# A minibinder against a Tenacibaculum TonB C-terminal domain-containing protein

An arginine projects from a strand of the target, a TonB C-terminal domain-containing protein from Tenacibaculum, offering both a positive charge and a long side chain to lie against. The starting design, a 73-residue minibinder, surrounded it with residues from its second helix. All structures and outcomes described here were computed, and none was measured in an experiment.

Target sequence: MKKTLLIVFALVSVLSYGQENGKNTNEPELREINLNETEKIKDVPFAIIEDVPVFPGCESESNSRDKKMCMNRMMRKHIITHFDVDLVNCLETEMVYNREKDIDEEKCKPVLSRGKKVIYIQFKIDQYGEVVDITVRAPHPRLEDEGRRIAELLPKMIPGKLKGKPVKVGYTLPITFRVR

Starting binder: MENLNVSPEVREEFEKALALYEKIPKGNYEADWAYLKIMYLIQQNAFGGGKYSDEELLKELKKAKKEFKKLLQ

Modelled complex:
């Protein structure tokens, strides 16, 4: 169901005739919602869109390529800031008897094999710039939950556009880490 | 798909892989894993002007297609 995309609307201010009476410079952005139409709406991949979504702090980049690169940098910074590396070291626990203290202690149980691991997060940036439709795949359910949490912390963005109309844009974000 | 910075052969294989994936019932973990990997690889070529060669992309796309066909049996 959520794969059906909302149609990008052209920005049209219903109140545009008020501009000649000294209205301030900003026009409200008109959102077009085609709720009554059955047209199939397709997601636009980040790879092919020219008017890309703009991450906060990337507004000054001069072209689409530099905005895409800026988003990649900002996504990396977002991961570094929010990814709970301690979670990787303690995904599950077990009780272990401590003979010296004569008590059972809770200890972290290694559950992932050694080596490189990836969490894949896919989401869409909708016509309002909000992060929606989060899908996560990871080598452990708690890491899927962490990937979803990180995506939910993403800020609102300037939405991507196709032919001047805001569209829903898909983005795939990996988190790579090593189990030692 | 016409705007992808990849060869027509890569584009064709990508479209074939996506068509197979769409036939797999939602929530299949192995299918989703392979799908997300190829989506990421294609996305990376958009950033850096062809970070992956056509040969590398075709290899990964064919692996994903093989996985999807296996899951559809």
């Amino acid at each position: 169901m959520k794969k059906t995309l909302l149609i990008v609307f052209a920005l049209v201010s219903v109140l545009s005739y008020g501009q000649e009476n000294g209205k301030n410079t900003n026009e409200p952005e008109l959102r077009e919602i085609n709720l009554n139409e059955t047209e199939k709406i397709k997601d636009v991949p980040f790879a092919i869109i020219e008017d890309v979504p703009v991450f906060p702090g990337c507004e000054s980049e001069s072209n689409s390529r530099d905005k895409k690169m800026c988003m990649n940098r900002m996504m990396r910074k977002h991961i570094i800031t929010h990814f709970d590396v301690d979670l990787v070291n303690c995904l599950e626990t077990e009780m272990v008897y401590n003979r010296e203290k004569d008590i059972d202690e809770e200890k972290c149980k290694p559950v992932l094999s050694r080596g490189k691991k990836v969490i894949y997060i896919q989401f869409k940036i909708d016509q309002y710039g909000e992060v929606v439709d989060i899908t996560v795949r990871a080598p452990h359910p708690r890491l899927e939950d962490e990937g979803r949490r990180i995506a939910e912390l993403l800020p609102k963005m300037i939405p991507g556009k196709l032919k001047g109309k805001p569209v829903k844009v898909g983005y795939t974000l990996p988190i790579t880490f090593r189990v030692r | 798909m016409e705007n992808l910075n990849v060869s027509p052969e890569v584009r064709e294989e990508f479209e074939k892989a996506l068509a197979l994936y769409e036939k797999i019932p939602k929530g299949n973990y192995e299918a989703d894993w392979a799908y997300l990997k190829i989506m990421y690889l294609i996305q990376q070529n958009a950033f850096g002007g062809g970070k992956y060669s056509d040969e590398e992309l075709l290899k990964e796309l064919k692996k994903a297609k093989k996985e999807f066909k296996k899951l559809l049996q």

That arginine, target Arg137, met one end of the helix. The middle crossed target strand residues Tyr120, Gln122 and Thr172, and the far end reached a target loop bearing Phe46 and Ala47 and a target helix bearing Lys68 and Asn72. Every substitution was made in the binder, on the best design so far, called the baseline.

## 1. Leu36Phe

Binder Leu36, midway along the second helix, lay against target Tyr120, Gln122 and Arg137. After Leu36Phe, the binder was predicted to bind about as before, and the baseline stayed. The ring also reached target Thr135, and in a shifted pose binder Met39 met target Pro45, but the added contact brought no evident benefit.

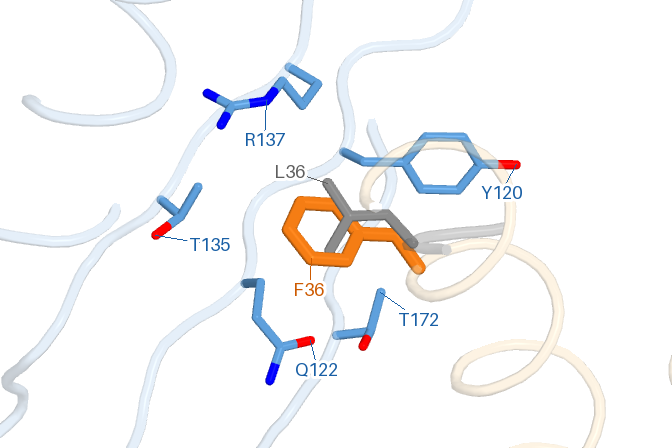
Leu36Phe, with the old side chain gray, the new one orange, and target Tyr120, Gln122, Thr135, Arg137 and Thr172 blue. Here and below, any dashes link polar atoms that lie close in one sampled model; the text goes by what most predictions agree on, which may be fewer bonds.

## 2. Leu36Phe + Ala46Ser

The same substitution was paired with serine at binder Ala46, which touched target Ala47 from late in the helix. Carrying both, the binder was expected to attach far more firmly, and it became the baseline.

Phe36 again reached target Thr135, and Ser46 stayed against target Ala47. The pose shifted, binder Gln43 met target Phe46, and the backbone of binder Phe47 hydrogen-bonded to target Arg65. Comparison with mutant 1 credits the serine, at least alongside Phe36. Since its own partner was unchanged, it may have helped by letting its neighbours settle.

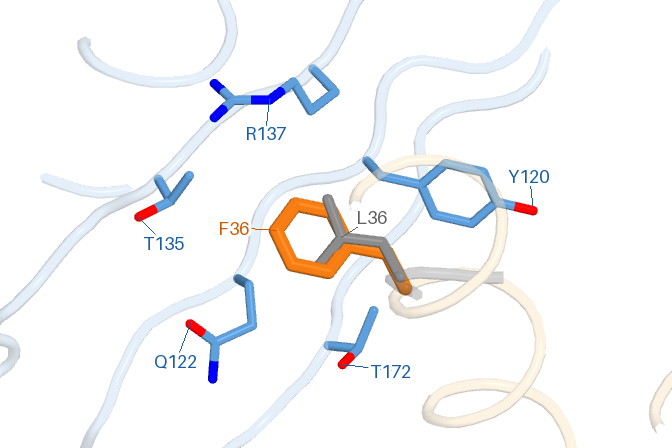
Leu36Phe among target Tyr120, Gln122, Thr135, Arg137 and Thr172.

## 3. Ser46Glu + Gly48Phe

Binder Ser46 rested on target Ala47, and Gly48, in the following loop, grazed target Arg65. In the prediction, this mutant fell far short of the baseline. Glu46 formed a salt bridge with target Lys68 and Phe48 brushed target Asn72, but the backbone hydrogen bond to target Arg65 disappeared. Added bulk or the loss of glycine's flexibility may have unsettled this end of the helix.

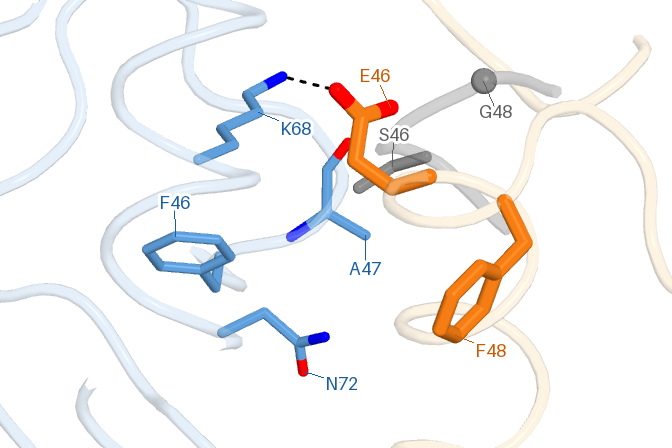
Ser46Glu + Gly48Phe beside target Phe46, Ala47, Lys68 and Asn72.

## 4. Ser46Trp

Binder Ser46, against target Ala47, was now changed alone. After Ser46Trp, binding was predicted to be far looser. The indole touched target Ala47, Ile48 and Lys68, and contacts appeared elsewhere with target Pro45 and Glu50. However, binder Gln43 left target Phe46 and the bond to target Arg65 broke, suggesting that a large residue here gains surface at its neighbours' expense.

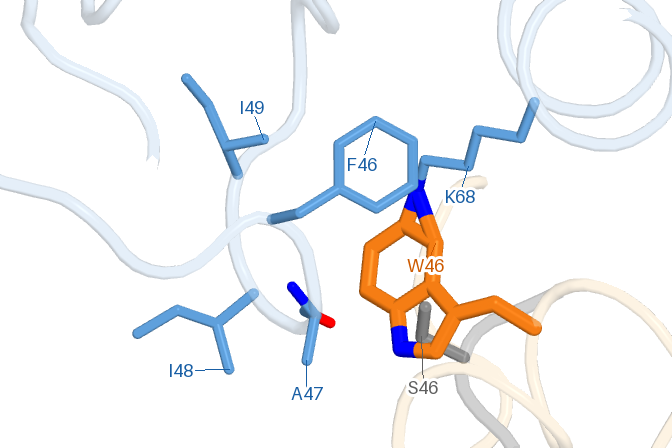
Ser46Trp beside target Phe46, Ala47, Ile48, Ile49 and Lys68.

## 5. Asn3Asp + Tyr29Arg + Trp33Phe

Binder Asn3 grazed target Ile48, while Tyr29 lay on target Arg137 and hydrogen-bonded to the Ala138 backbone. Binder Trp33 covered target Val118, Tyr120, Arg137, Ala138 and Pro139. Carrying these substitutions, the binder was expected to attach about as firmly, and none was kept.

Asp3 settled on target Ile48 and Arg29 formed a salt bridge with target Glu144, but the smaller Phe33 missed target Ala138 and Pro139. Gains and losses may have cancelled.

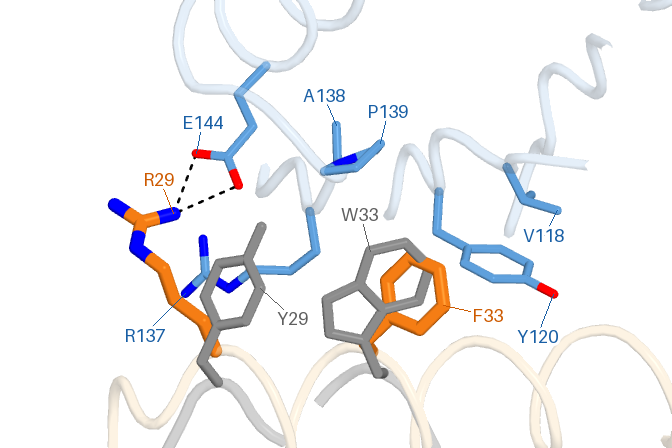
Trp33Phe + Tyr29Arg with target Val118, Tyr120, Arg137, Ala138, Pro139 and Glu144.

## 6. Tyr29Arg

Binder Tyr29, the partner of target Arg137 and Ala138 early in the helix, was replaced on its own. The mutant outperformed the baseline in the prediction and took its place. Arg29 lay along target Arg137 and paired with target Glu144, a salt bridge that apparently outweighed the nearby like charge and the lost hydrogen bond. By inference, the other substitutions in mutant 5 had together offset this gain.

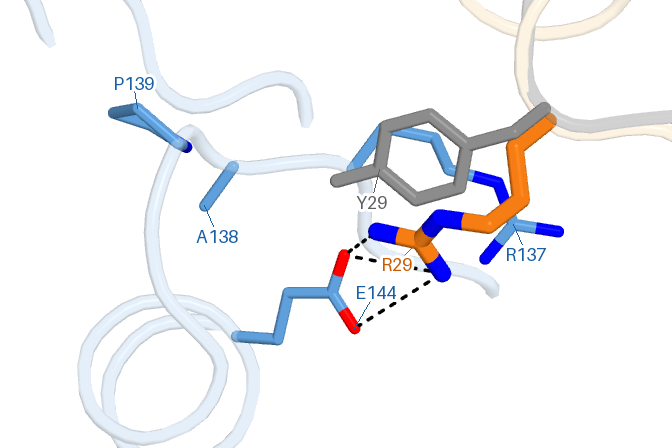
Tyr29Arg beside target Arg137, Ala138, Pro139 and Glu144.

## 7. Lys37Tyr + Ser46Asp

Binder Lys37 leaned on target Tyr120, and Ser46 on target Ala47. After both substitutions, the modelled binding was far looser. Tyr37 kept the same partner, whereas Asp46 exchanged target Ala47 for a salt bridge with Lys68. Binder Gln43 lost target Phe46, and binder Gln44 lost a hydrogen bond to target Asn72. As in mutant 3, pairing with the lysine seemed not to repay the disturbance nearby.

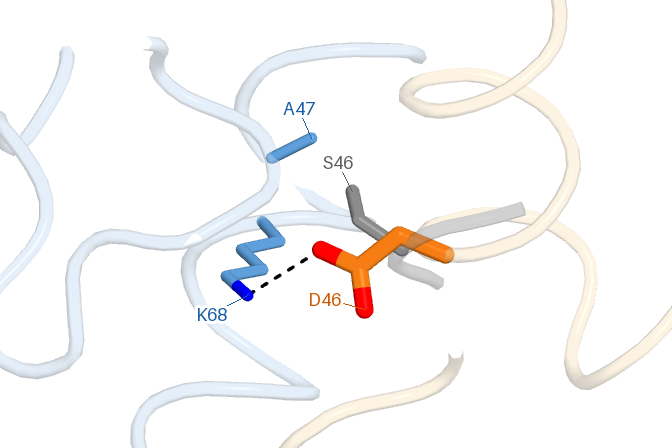
Ser46Asp near target Ala47 and Lys68, with the old binder laid onto the new pose.

## 8. Gln43Asp

Binder Gln43 nestled against target Phe46 and Tyr171 and hydrogen-bonded to the Thr172 backbone. Carrying Gln43Asp, the binder was expected to attach less firmly. Those contacts gave way to a bond from the Asp43 backbone to target Lys68, and binder Phe47 left target Phe46 and Asn72. Aspartate is shorter and has no amide to donate a hydrogen bond, which probably cost it the link to the strand.

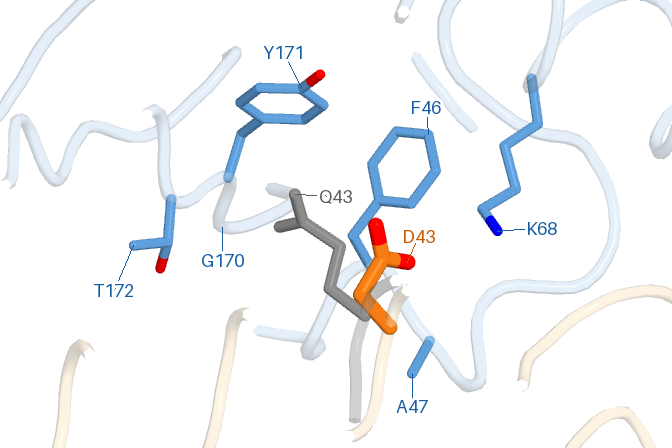
Gln43Asp with target Phe46, Ala47, Lys68, Tyr171 and Thr172.

## 9. Leu4Gln + Asp32Phe + Phe36Val

Binder Leu4 touched target Ile48, Asp32 formed a salt bridge with target Arg137, and Phe36 spanned the strands. This mutant was computed to underperform the baseline by a wide margin.

Gln4 kept its partner, but the pose shifted, with Phe32 on target Gln122 and Thr135 and Val36 on target Gln122 and Thr172. Binder positions 29, 32 and 36 all lost target Arg137, a plausible cause that cannot be assigned to one substitution.

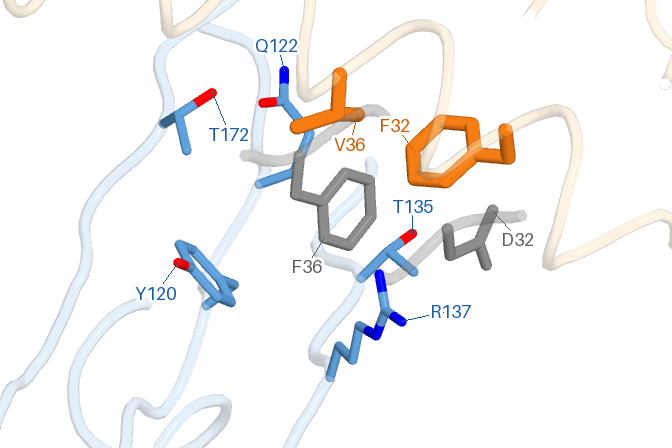
Phe36Val + Asp32Phe among target Tyr120, Gln122, Thr135, Arg137 and Thr172.

## 10. Arg29Pro + Gln43Asn + Ser46Phe

Binder Arg29 paired with target Glu144, Gln43 bonded to target Thr172, and Ser46 touched target Ala47. After these substitutions, binding was predicted to be far weaker. The binder could not be placed reliably, so no contacts explain the result. Proline can disrupt a helix, asparagine shortens the amide's reach and phenylalanine adds bulk, and any of these might have contributed.

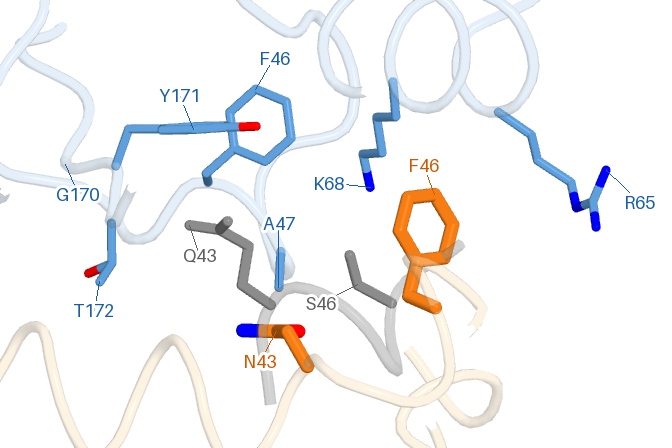
Gln43Asn + Ser46Phe with target Phe46, Ala47, Arg65, Lys68, Tyr171 and Thr172.

## 11. Lys37Tyr + Gln43Trp

Binder Lys37 touched target Tyr120, while Gln43 engaged target Phe46, Tyr171 and Thr172. With aromatic residues at both positions, the binder was expected to hold far less firmly. In a shifted pose, Tyr37 only skimmed target Tyr120, and Trp43 lay against and hydrogen-bonded to target Asn72. Binder Tyr40 lost target Thr172, and Ser46 lost target Ala47. The indole may have been too large for glutamine's place.

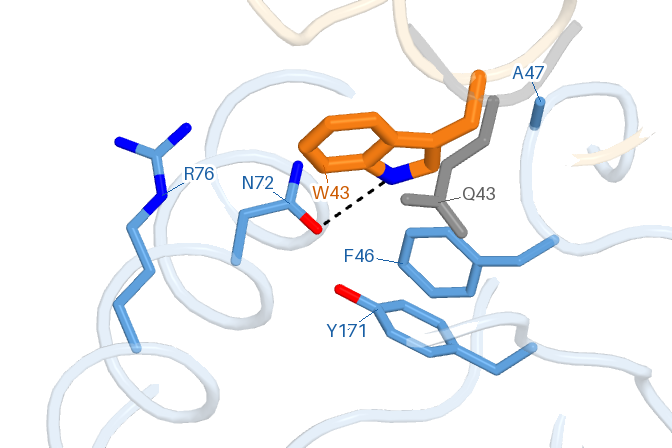
Gln43Trp near target Phe46, Ala47, Asn72, Arg76 and Tyr171, with the old binder laid onto the new pose.

## 12. Met1Arg + Gln43Tyr

Binder Met1 had no lasting target contact, whereas Gln43 tied the helix to the target's Thr172 backbone. The prediction put this mutant far below the baseline. Arg1 grazed target Arg65, and Tyr43 kept target Tyr171 but moved its hydrogen bond to Asn72. The pose shifted with the same losses at binder Tyr40 and Ser46 as in mutant 11, pointing to the large ring as a likely shared cause.

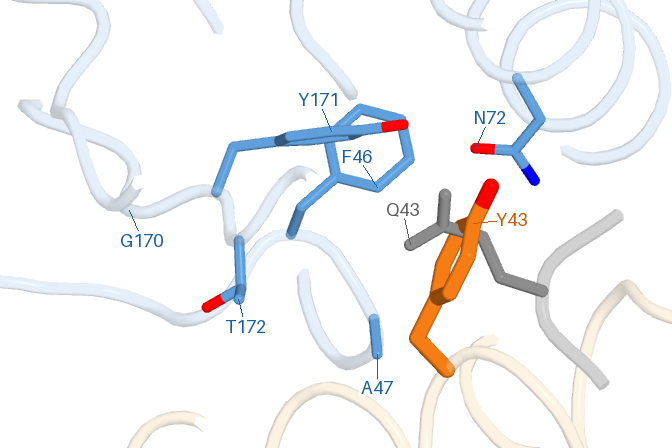
Gln43Tyr with target Phe46, Ala47, Asn72, Tyr171 and Thr172.

## 13. Gly27Leu + Tyr40Met + Phe47Glu

Binder Gly27, in a loop, grazed target Arg137. Tyr40 lay on target Thr172 and Pro174, and Phe47 on target Phe46, Lys68 and Asn72. After the substitutions, the binder was predicted to bind more loosely.

Leu27 remained peripheral, Met40 touched target Tyr120 and Pro174, and Glu47 retained only target Asn72, with a hydrogen bond. Lost aromatic packing was a likely cost, although neither ring was tested alone.

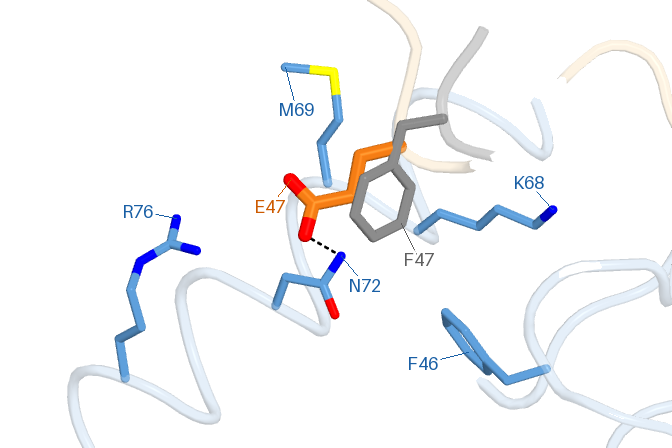
Phe47Glu among target Phe46, Lys68, Met69, Asn72 and Arg76.

## 14. Phe36Asn + Lys37Ile + Ser46Leu

Binder Phe36 covered the strands, Lys37 touched target Tyr120, and Ser46 touched target Ala47. Carrying these replacements, the binder was expected to attach far less firmly. It adopted a different pose, with Asn36 hydrogen-bonded to target Gln122 and Ile37 still on target Tyr120. The backbones of Asn36 and Leu46 bonded to target Thr172 and Arg65, respectively. These polar contacts apparently could not replace the earlier fit.

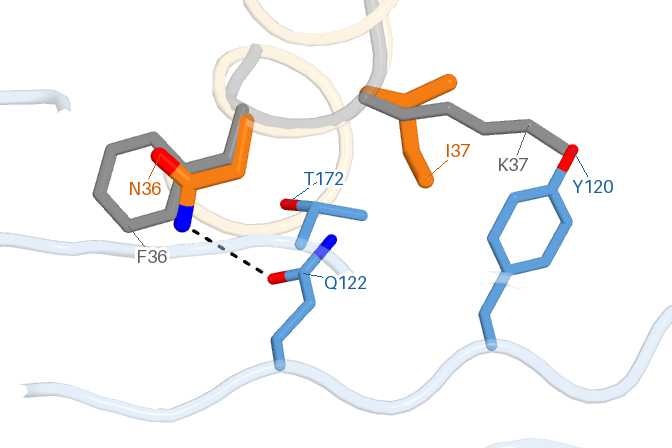
Phe36Asn + Lys37Ile near target Tyr120, Gln122 and Thr172, with the old binder laid onto the new pose.

## 15. Phe36Tyr + Lys51Ile

Binder Phe36 reached across to target Thr135, and Lys51, in a loop, sat near the like charge of target Arg76. The mutant was computed to underperform the baseline. Tyr36 hydrogen-bonded to target Thr135 and kept the ring's other partners, while Ile51 made no lasting contact. The contacts do not explain the decline, though partly burying a hydroxyl could have been costly.

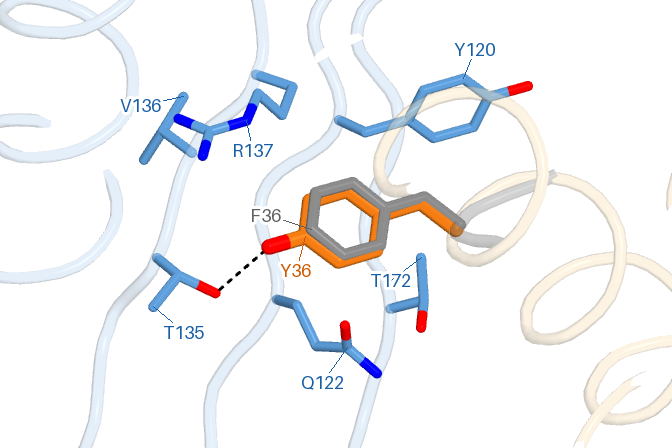
Phe36Tyr near target Tyr120, Gln122, Thr135 and Arg137, with the old binder laid onto the new pose.

## 16. Tyr35Asn + Phe36Leu

Binder Tyr35 skimmed target Gln122, beside Phe36 on target Tyr120, Gln122, Thr135 and Arg137. After both rings were removed, the modelled binding was far looser. Asn35 had no steady partner, Leu36 missed target Thr135, and binder Arg29 no longer lay on target Arg137. Despite its slight contact, Tyr35 may have supported the binder's own structure, but its effect was not isolated.

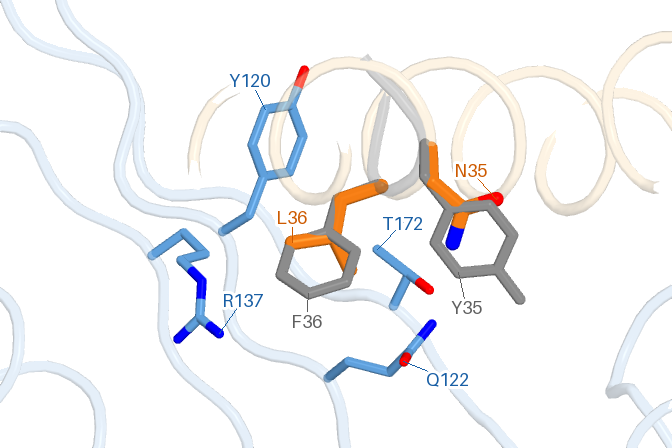
Phe36Leu + Tyr35Asn near target Tyr120, Gln122, Arg137 and Thr172, with the old binder laid onto the new pose.

## 17. Arg29Tyr + Phe36Leu

Binder Arg29, paired with target Glu144, and Phe36, on the strands, reverted to their starting identities. Carrying both reversions, the binder was expected to attach less firmly. Tyr29 offered target Glu144 a hydrogen bond in place of the salt bridge, and Leu36 again missed target Thr135. The result agreed with mutant 6 but left the separate value of Phe36 unresolved.

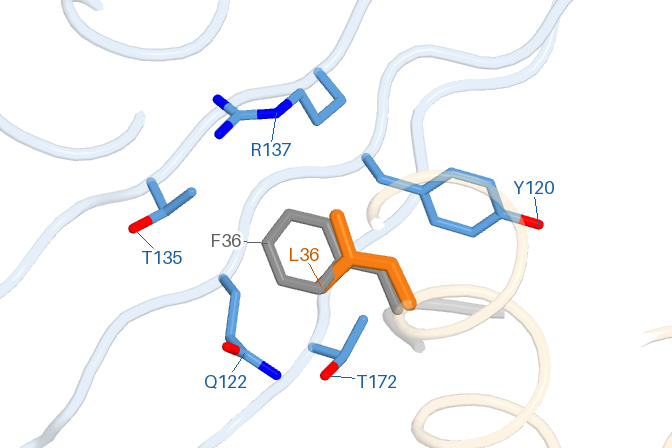
Phe36Leu among target Tyr120, Gln122, Thr135, Arg137 and Thr172.

## 18. Glu2Ser + Val6Ile + Met39Ala

Binder Glu2 and Val6, in the opening loop, had no lasting target contacts, and Met39 in the second helix touched target Pro45. This mutant was predicted to outperform the baseline and replaced it.

Ser2 stayed free, Ile6 brushed target Ile48, and Ala39 grazed target Thr172. The binder's first helix now engaged, with Phe14 on target Pro45 and Ile48 and Leu18 on target Pro45. Binder Lys51 moved away from target Arg76, although Gln44 lost its bond to target Asn72. Trimming the methionine may have made room for the first helix, but no mutant separated these substitutions.

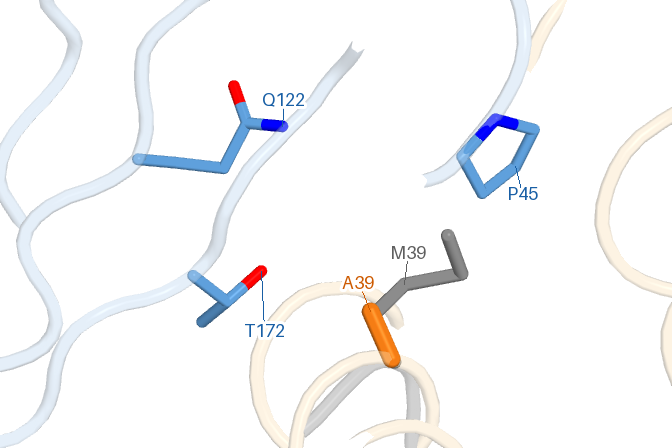
Met39Ala with target Pro45, Gln122 and Thr172.

## The resulting design

Mutant 18 was the best design overall, carrying Glu2Ser + Val6Ile + Tyr29Arg + Leu36Phe + Met39Ala + Ala46Ser. It was predicted to bind far better than the starting design, and its interface was modelled with confidence.

Final binder: MSNLNISPEVREEFEKALALYEKIPKGNREADWAYFKIAYLIQQNSFGGGKYSDEELLKELKKAKKEFKKLLQ

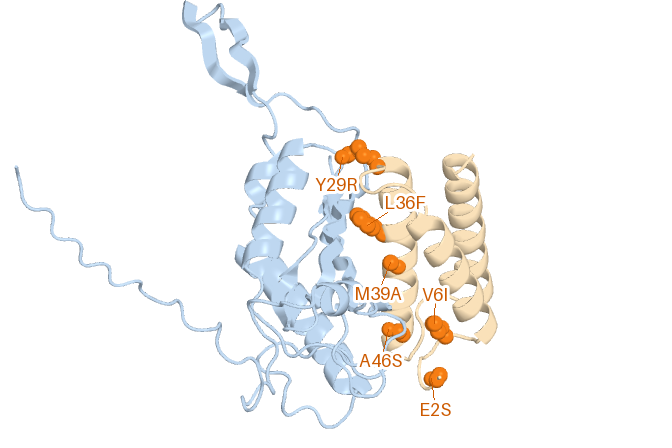
The whole final complex, with the target pale blue, the binder pale orange and the side chains that differ from the start as orange spheres.

## What the target wants from a binder

Around target Arg137, the predictions favored charge pairing beside broad aromatic cover. Binder Asp32 paired with that arginine and Arg29 with target Glu144, while binder Trp33, Phe36 and Tyr40 covered the strands. Of these, only Arg29 showed a benefit in isolation.

At the other end, they favored binder Gln43 for reaching the target's Thr172 backbone, a small serine at binder position 46, and binder Phe47 against target Phe46, Lys68 and Asn72. The best design also combined a small residue at position 39 with hydrophobic contacts from binder Leu4, Phe14 and Leu18 to the target's Pro45 and Ile48 patch.

The predictions disfavored every mutant that replaced Gln43, enlarged Ser46 or gave up Phe36, though most of these carried other substitutions too. They also argued against gaining a salt bridge to target Lys68 or a hydrogen bond to target Asn72 at the expense of the surrounding fit.